Scientist: The target is the FAD assembly factor SdhE from Pseudomonadota: MTHDDRVKKLRFRAWRRGFRELDLLMGAFADQHLARLDDQGLDAFEALLGENDQDVYAWIIGQSEPPAPFRTEVFDLIRSFRFFARNALGEQGG

The starting antibody Fv, numbered sequentially along its heavy (H:) and light (L:) chains, is: VH: EVQLVESGGGLVKPGGSLKLSCAASGFTFSSYSMSWVRQTPEKRLELVAHIDKKGTKTYYPDTVKGRFTISRDNAKNTLYLQMSSLKSEDTAMYYCTRALHVNLAPGYWGQGTTLTVSS VL: DIVMTQSHKFMSTSVGDRVSITCKASQDVSIYLAWYQQRPGQSPKLLIYSLIARHTGVPDRFTGSGSGTDFTFTISSVQAEDLAVYYCQQNDSSLWTFGGGTKLEIK

This is the structural model for those sequences.
Amino acid sequence: MTHDDRVKKLRFRAWRRGFRELDLLMGAFADQHLARLDDQGLDAFEALLGENDQDVYAWIIGQSEPPAPFRTEVFDLIRSFRFFARNALGEQGG
Amino acid sequence: EVQLVESGGGLVKPGGSLKLSCAASGFTFSSYSMSWVRQTPEKRLELVAHIDKKGTKTYYPDTVKGRFTISRDNAKNTLYLQMSSLKSEDTAMYYCTRALHVNLAPGYWGQGTTLTVSS
Amino acid sequence: DIVMTQSHKFMSTSVGDRVSITCKASQDVSIYLAWYQQRPGQSPKLLIYSLIARHTGVPDRFTGSGSGTDFTFTISSVQAEDLAVYYCQQNDSSLWTFGGGTKLEIK
Repeated sequence: MTHDDRVKKLRFRAWRRGFRELDLLMGAFADQHLARLDDQGLDAFEALLGENDQDVYAWIIGQSEPPAPFRTEVFDLIRSFRFFARNALGEQGG
Repeated sequence: EVQLVESGGGLVKPGGSLKLSCAASGFTFSSYSMSWVRQTPEKRLELVAHIDKKGTKTYYPDTVKGRFTISRDNAKNTLYLQMSSLKSEDTAMYYCTRALHVNLAPGYWGQGTTLTVSS
Repeated sequence: DIVMTQSHKFMSTSVGDRVSITCKASQDVSIYLAWYQQRPGQSPKLLIYSLIARHTGVPDRFTGSGSGTDFTFTISSVQAEDLAVYYCQQNDSSLWTFGGGTKLEIK
């Protein structure tokens, strides 16, 4: 599987988790940032897709800490992406 | 502990050549992208060259393209910078850097080796 | 090339103060923004990567923030050992670039 094909497959999976807020977050992240990850970065992202949606969402929004295997640079990128998106919207004034 | 030790700096006349080496230890060298970053006498930081973990993709700014070659020997855990056609503006402290695992920003820096290009 | 501008070359502060250093990119670099500390006589050290992520061992008094083109690095309570030059850096492009640096001086 080529890198491009893997990215397309993971983008599709990210949008189809069935958890609305996580789909929007992980899907938008995948659309904008996934292609620049190497195979190890894609492995880390794929591992998150395999976890329980409620747990992953709670980790991202800071309600609980991710287990050590998921404390990755890709996880940090996703949290930074959420911060970036919220910061851009938070200045709208209501 | 990540360790990066540069060597090979010195005084060179304009038009000369020099090769820098960086000995890496404390991590799996072949798993990380590597770069050379220089700091000018004015304290500006500049990317000089970047190489991916397999050594198959390289990146150079226009200021050094065609004159400098980054390479790596993953069996020897060593990064190299071959410099030719040296100019006075190449005078700087040259740092060996290791990228973060996924993010390509220079996460770990050596102590640096000084290149002086002077008549 | 993406030009990174740190408008203040020098800033002066006191121990315990909150200080913020700014950095502006010539184009949108998304979340691909890092901050480095260089103490006198030392190599640069990564503090913040990917906009807000602290590198291993970096105290939580160091934070990053910003959006797209305008970025801020904040030290919430300055310590004497924070005397250093601080550089921003973008890695949105494969040819990353650094800001010119801001030297933090402790009164």

All structures and binding changes here are computed predictions, not measurements.

L:S50 makes a backbone hydrogen bond with target S80, and L:L51 rests against target F83 and F84. If we make S to K at position L:50 and L to I at position L:51, both in CDR-L2, do we lose affinity?

Colleague: Yes, predicted affinity falls sharply, so the starting design remains our reference. No reliable pose emerges. Lysine may be too long for this spot, but neither mutation can be blamed alone.

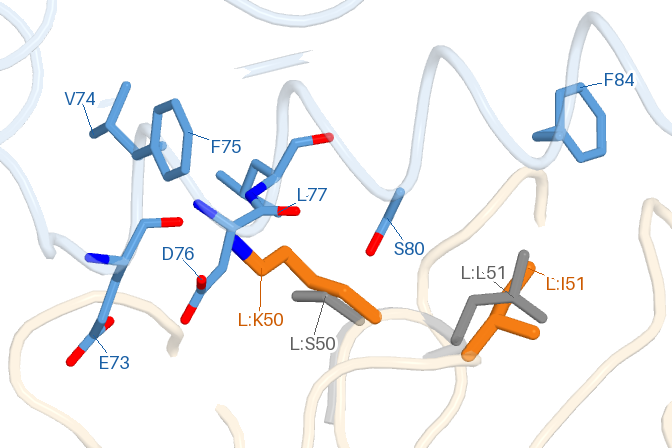
S to K at L:50 and L to I at L:51, overlaid on the reference pose, with old side chains gray, new ones orange and target residues, including L77, S80 and F84, blue. Throughout, dashed lines are the polar contacts of just the one model drawn; the text goes by what most predictions agree on, which may be fewer bonds.

Scientist: In CDR-H3, H:H101 touches and hydrogen-bonds to target Q40, and makes a backbone hydrogen bond with E73. Does H to R at position H:101 weaken or strengthen the grip?

Colleague: Neither, the modelled grip is essentially unchanged, and the reference stays. Arginine makes the same contacts, so it seems simply to stand in for histidine.

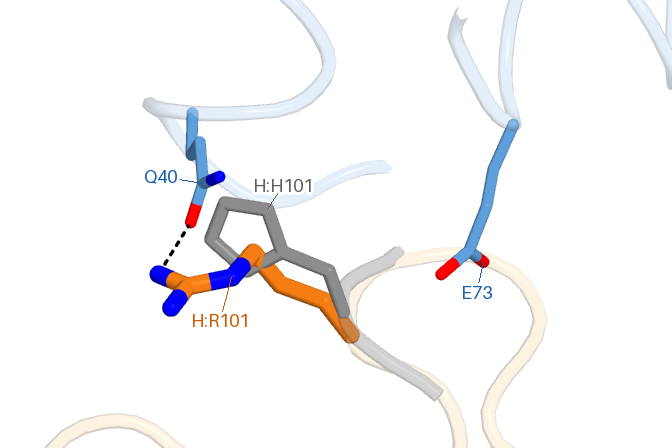
H to R at H:101, beside target Q40 and E73.

Scientist: Back to the serine whose backbone bonds to target S80. True or false: S to G at position L:50 makes a weaker binder.

Colleague: False, it is predicted to bind more strongly, and this variant becomes the reference. The bond to S80 persists, so the contacts don't explain the gain. Having no side chain, glycine may ease crowding or let the loop bend more comfortably.

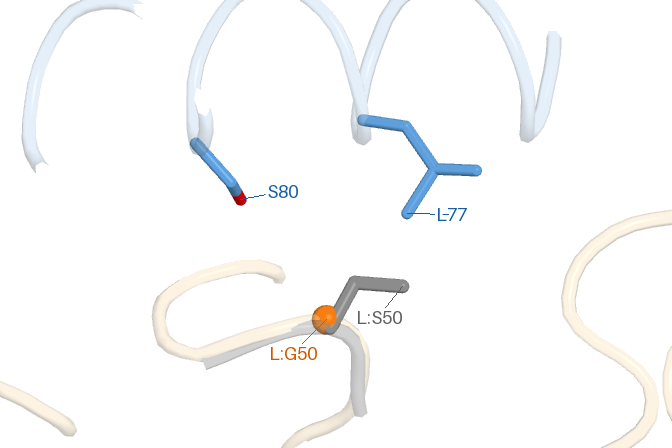
S to G at L:50, beside target L77 and S80.

Scientist: I'm thinking about L to Y at position L:51, where leucine lies against target F83 and F84. Worth it?

Colleague: Probably not; binding is predicted to fall. Tyrosine touches target S80 and F84 and hydrogen-bonds to the F84 backbone, but leaves F83. Elsewhere, H:V102 reaches target L37 and L:Y49 slips off E73. A nonpolar side chain meeting both phenylalanines seems more useful than the added hydrogen bond.

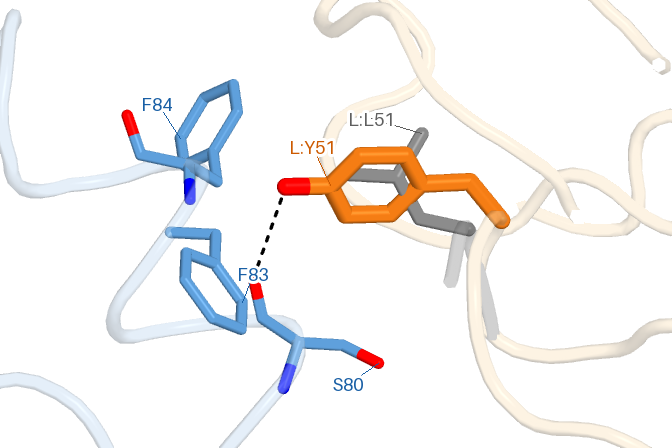
L to Y at L:51, with target S80, F83 and F84.

Scientist: With L:G50 in place, take H to R at position H:101 again, where histidine contacts target Q40 and E73. Tell me whether this variant gains or loses affinity.

Colleague: It gains predicted affinity and becomes the reference. Arginine keeps histidine's contacts, while neighbouring H:V102 now touches target G41. The loop may settle differently in this background, and a positive charge may suit the acidic E73 nearby, but the contacts don't establish why the same mutation helps only now.

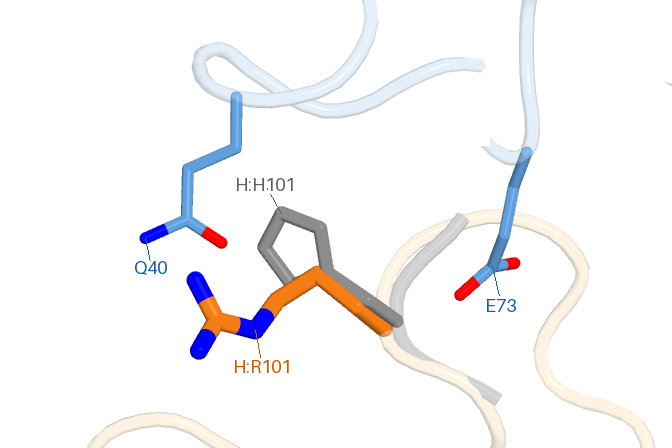
H to R at H:101, with target Q40 and E73.

Scientist: In CDR-L1, L:I31 nestles among target H33, L77, S80 and F84. Characterise the effect of I to T at position L:31.

Colleague: Very unfavourable: computed binding suffers badly. There is no dependable pose to read contacts from. Threonine is smaller and carries a hydroxyl, so it probably covers this largely hydrophobic patch poorly.

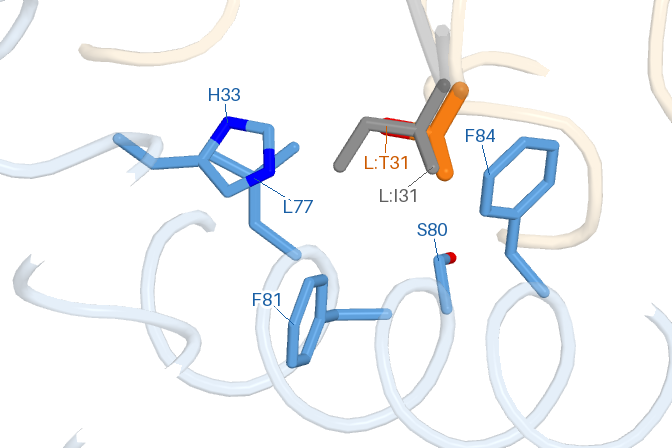
I to T at L:31, among target H33, L77, S80, F81 and F84.

Scientist: H:V102 touches target G41 and E73, with a backbone bond to E73. L:Y32 lies against target H33 and R36 and hydrogen-bonds to that histidine. If we make V to W at position H:102 and Y to I at position L:32, do we lose affinity?

Colleague: Yes, predicted affinity drops steeply. Tryptophan spreads onto target L37, D38 and V74 and hydrogen-bonds to D38, but the backbone bonds from H:101, H:102 and H:103 to E73 all vanish, as does the salt bridge from H:K53 to D38. Isoleucine still touches target H33 and R36, without the hydrogen bond. Either mutation could be responsible, and the added packing apparently cannot replace those polar contacts.

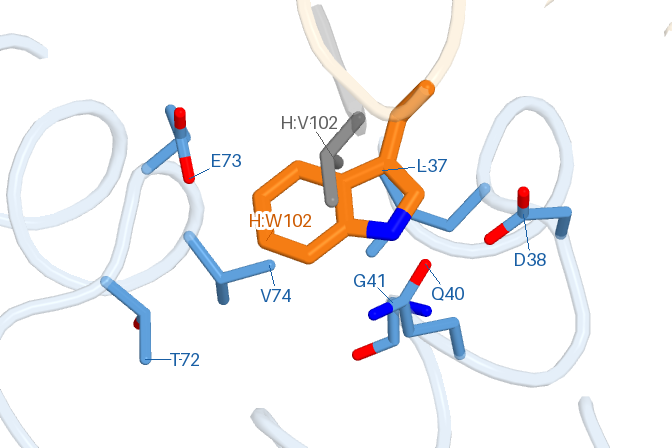
V to W at H:102, with target residues including L37, D38, G41, E73 and V74.

Scientist: Take that valine alone, with its contacts to target G41 and E73. Does V to H at position H:102 weaken or strengthen the grip?

Colleague: It weakens the modelled grip. Histidine touches target L37, G41 and V74 but lets go of E73. H:N103 also loses its backbone bond to E73, and H:R101 its packing against Q40. The larger ring probably shifts the loop out of place.

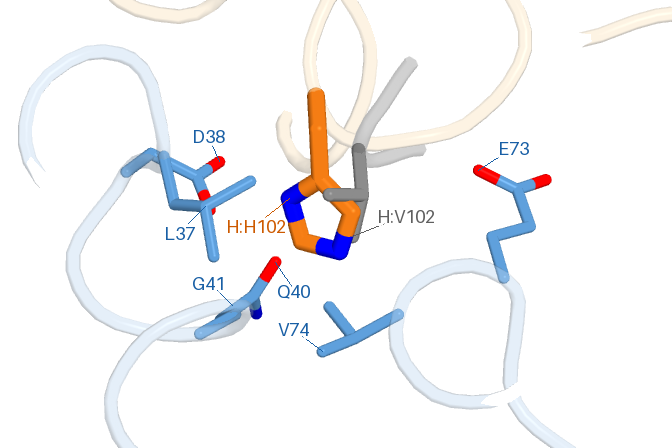
V to H at H:102, near target L37, G41, E73 and V74.

Scientist: L:S30 only grazes target H33, while the framework residue L:Y49 leans on target E73 and D76 and hydrogen-bonds to D76. True or false: S to A at position L:30 with Y to D at position L:49 makes a weaker binder.

Colleague: True, it is predicted to be much weaker, and the complex has no trustworthy arrangement. Swapping an aromatic ring for a negative charge beside two acidic target residues is the likelier cause, though the pairing leaves that unproven.

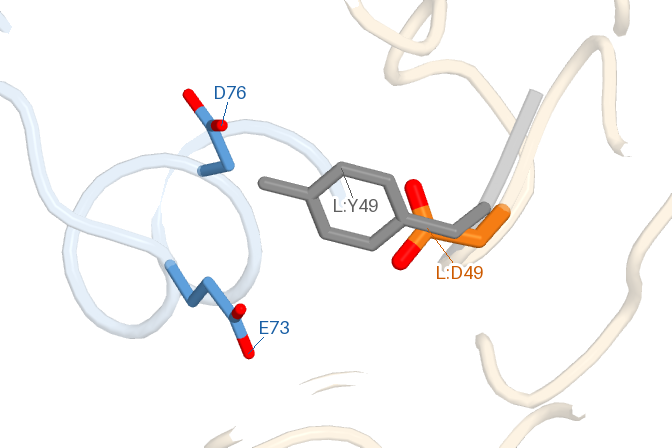
Y to D at L:49, beside target E73 and D76.

Scientist: H:V102 and H:N103 both make backbone bonds to target E73, and the valine also sits against G41. I'm considering V to Y at position H:102 with N to Y at position H:103. Worth it?

Colleague: Probably not; binding is expected to fall. H:Y102 covers target Q40, G41, A44, E73 and V74, and H:Y103 reaches L77. Yet both backbone bonds disappear, and H:R101 loses Q40. Despite new hydrogen bonds elsewhere, the two rings seem to cost the loop its fit.

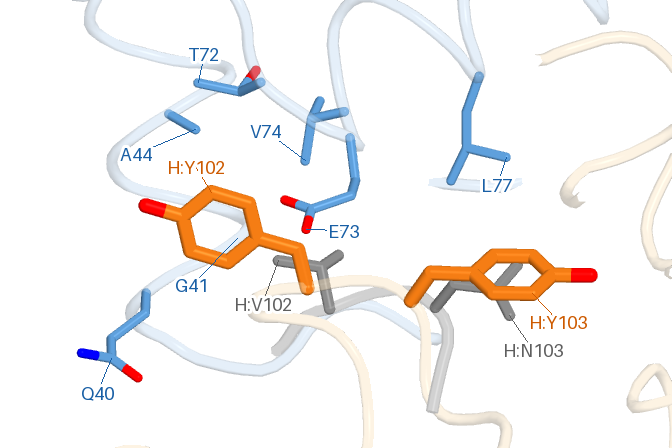
V to Y at H:102 and N to Y at H:103, with target residues including Q40, A44, E73 and L77.

Scientist: In CDR-L2, L:A53 touches target D76. Tell me whether A to L at position L:53 gains or loses affinity.

Colleague: It loses affinity in the prediction. Leucine adds contacts with target L77 and S80, but H:R101 and H:N103 lose their backbone bonds to E73, and H:V102 leaves G41. Extra bulk on the light chain may nudge the target away from the heavy-chain loop.

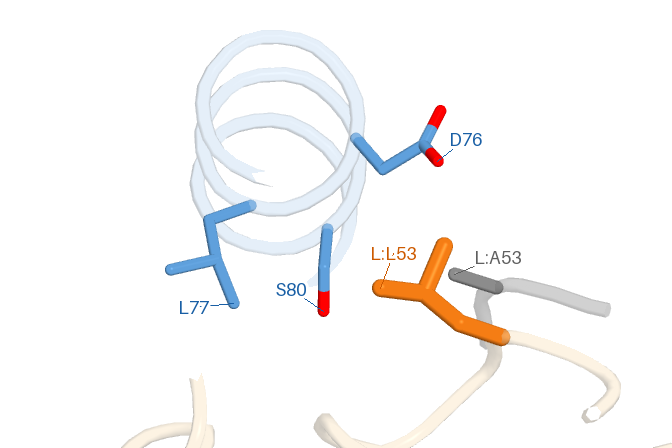
A to L at L:53, with target D76, L77 and S80.

Scientist: L:Y32 rests on target H33 and R36, hydrogen-bonding to the former. How would you characterise Y to D at position L:32?

Colleague: Strongly unfavourable: predicted binding suffers greatly. Aspartate forms a salt bridge with target R36 but gives up the ring's packing and the bond to target H33. L:Y49 also stops packing against D76. A charge pair, which must compete with water, seems a poor substitute for tyrosine here.

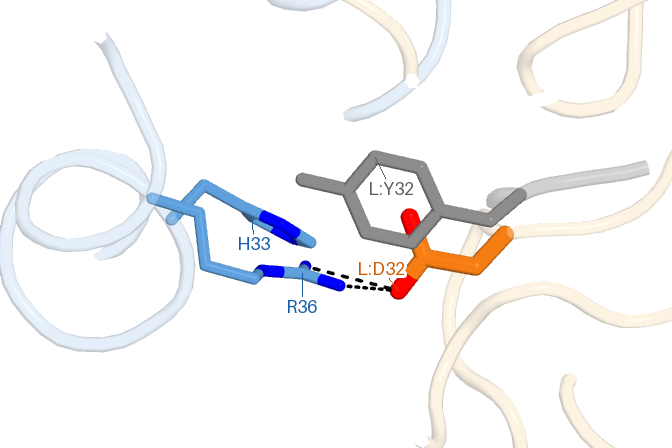
Y to D at L:32, beside target H33 and R36.

Scientist: In CDR-H3, H:L100 just brushes target E73. If we make L to D at position H:100, do we lose affinity?

Colleague: Yes, computed affinity falls. Aspartate comes up against E73, putting two negative charges together, while H:R101 loses its backbone bond there and H:V102 leaves target G41. Repulsion plausibly contributes.

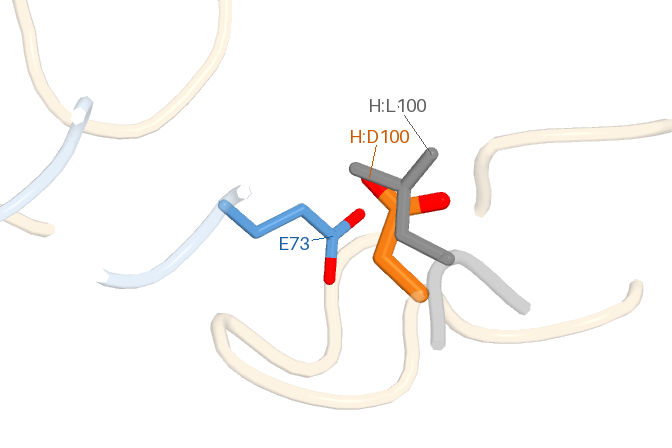
L to D at H:100, beside target E73.

Scientist: For the same leucine at the edge of target E73, does L to F at position H:100 weaken or strengthen the grip?

Colleague: It is predicted to weaken it. Phenylalanine presses against E73, and H:L104 reaches target L77, but H:N103 loses its backbone bond to E73 and H:V102 again leaves G41. Since an uncharged replacement also hurts, the shared problem may be disturbance of the loop.

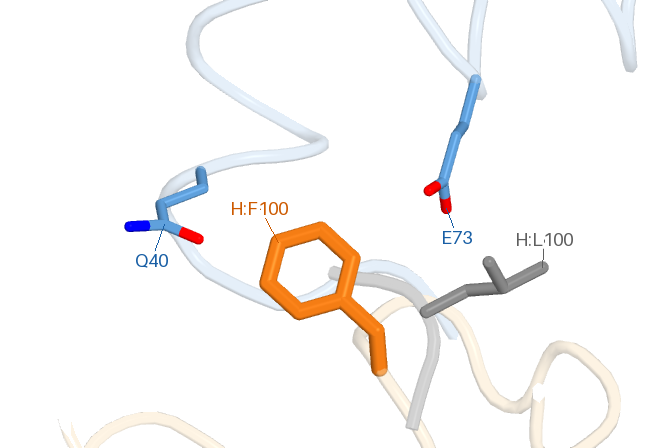
L to F at H:100, with target Q40 and E73.

Scientist: Neither H:G107 in CDR-H3 nor L:W96 in CDR-L3 has lasting contact with the target. True or false: G to A at position H:107 with W to F at position L:96 makes a weaker binder.

Colleague: False, predicted binding is stronger, and this variant becomes the reference. Neither new residue steadily touches the target. However, H:L100 now settles against target E73 and L:Y32 against L77, while L:N91 loses its backbone bond to R36. The benefit is probably indirect, perhaps through loop positioning, and can't be assigned to either mutation.

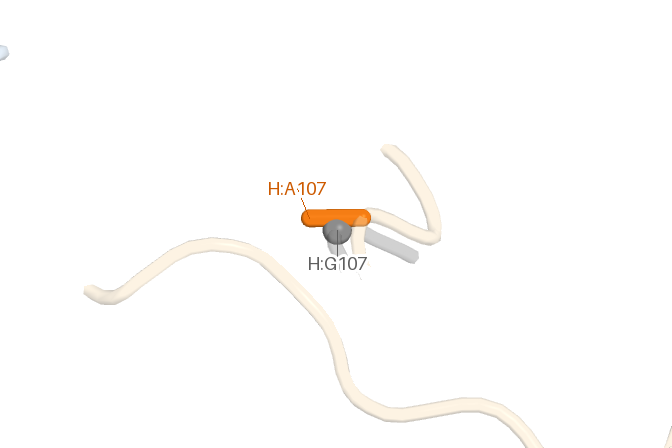
G to A at H:107, with no target residue near enough to be drawn.

Scientist: What about I to L at position L:52, where isoleucine contacts target S80 and F83? Worth it?

Colleague: Not for binding; little change is expected, so the reference stays. Leucine touches the same two residues, though L:S65 loses contact with F83. The site seems to accept either of these similarly sized hydrophobic side chains.

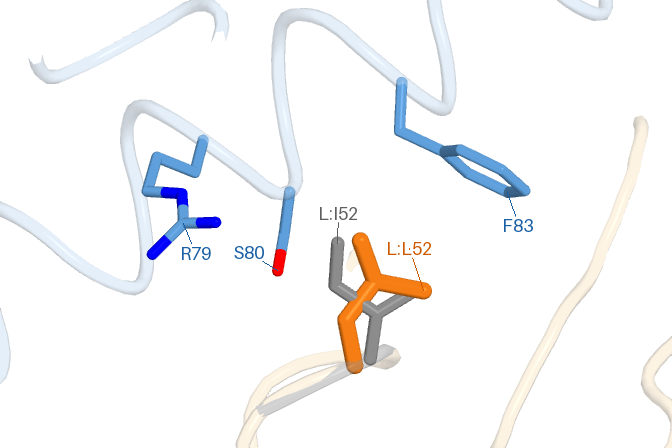
I to L at L:52, with target R79, S80 and F83.

Scientist: Which design is best overall?

Colleague: The current reference, carrying S to G at L:50, H to R at H:101, G to A at H:107 and W to F at L:96. It is predicted to bind far better than the starting design, with a confidently modelled interface.

Its sequence is: VH: EVQLVESGGGLVKPGGSLKLSCAASGFTFSSYSMSWVRQTPEKRLELVAHIDKKGTKTYYPDTVKGRFTISRDNAKNTLYLQMSSLKSEDTAMYYCTRALRVNLAPAYWGQGTTLTVSS VL: DIVMTQSHKFMSTSVGDRVSITCKASQDVSIYLAWYQQRPGQSPKLLIYGLIARHTGVPDRFTGSGSGTDFTFTISSVQAEDLAVYYCQQNDSSLFTFGGGTKLEIK

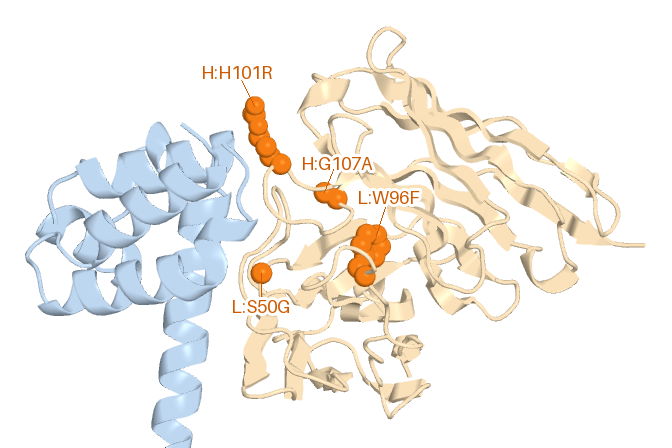
The whole final complex, with the target pale blue, the binder pale orange and side chains that differ from the start as orange spheres.

Scientist: So what does this target want from a binder?

Colleague: The predictions favour hydrophobic cover for the target's helical surface from L77 to F84: isoleucine at L:31, leucine at L:51, and either at L:52. Beside them they favour small residues, glycine at L:50 and alanine at L:53. Tyrosine combines packing with hydrogen bonding at L:32, against target H33 and R36, and at L:49, against D76. Salt bridges join H:K53 to target D38 and L:D92 to R36, though neither position is varied.

On the heavy chain, they favour keeping the backbone of H:101 to H:103 bonded to target E73, with leucine at H:100, a compact valine at H:102 and, once L:G50 is present, arginine at H:101. Away from direct contact, H:A107 and L:F96 are favoured as a pair.

They argue against threonine at L:31, aspartate at L:32, H:100 and probably L:49, and bulkier side chains at L:51, L:53, H:100 or H:102. Those larger residues find new contacts, but repeatedly at the expense of existing ones that appear to matter more.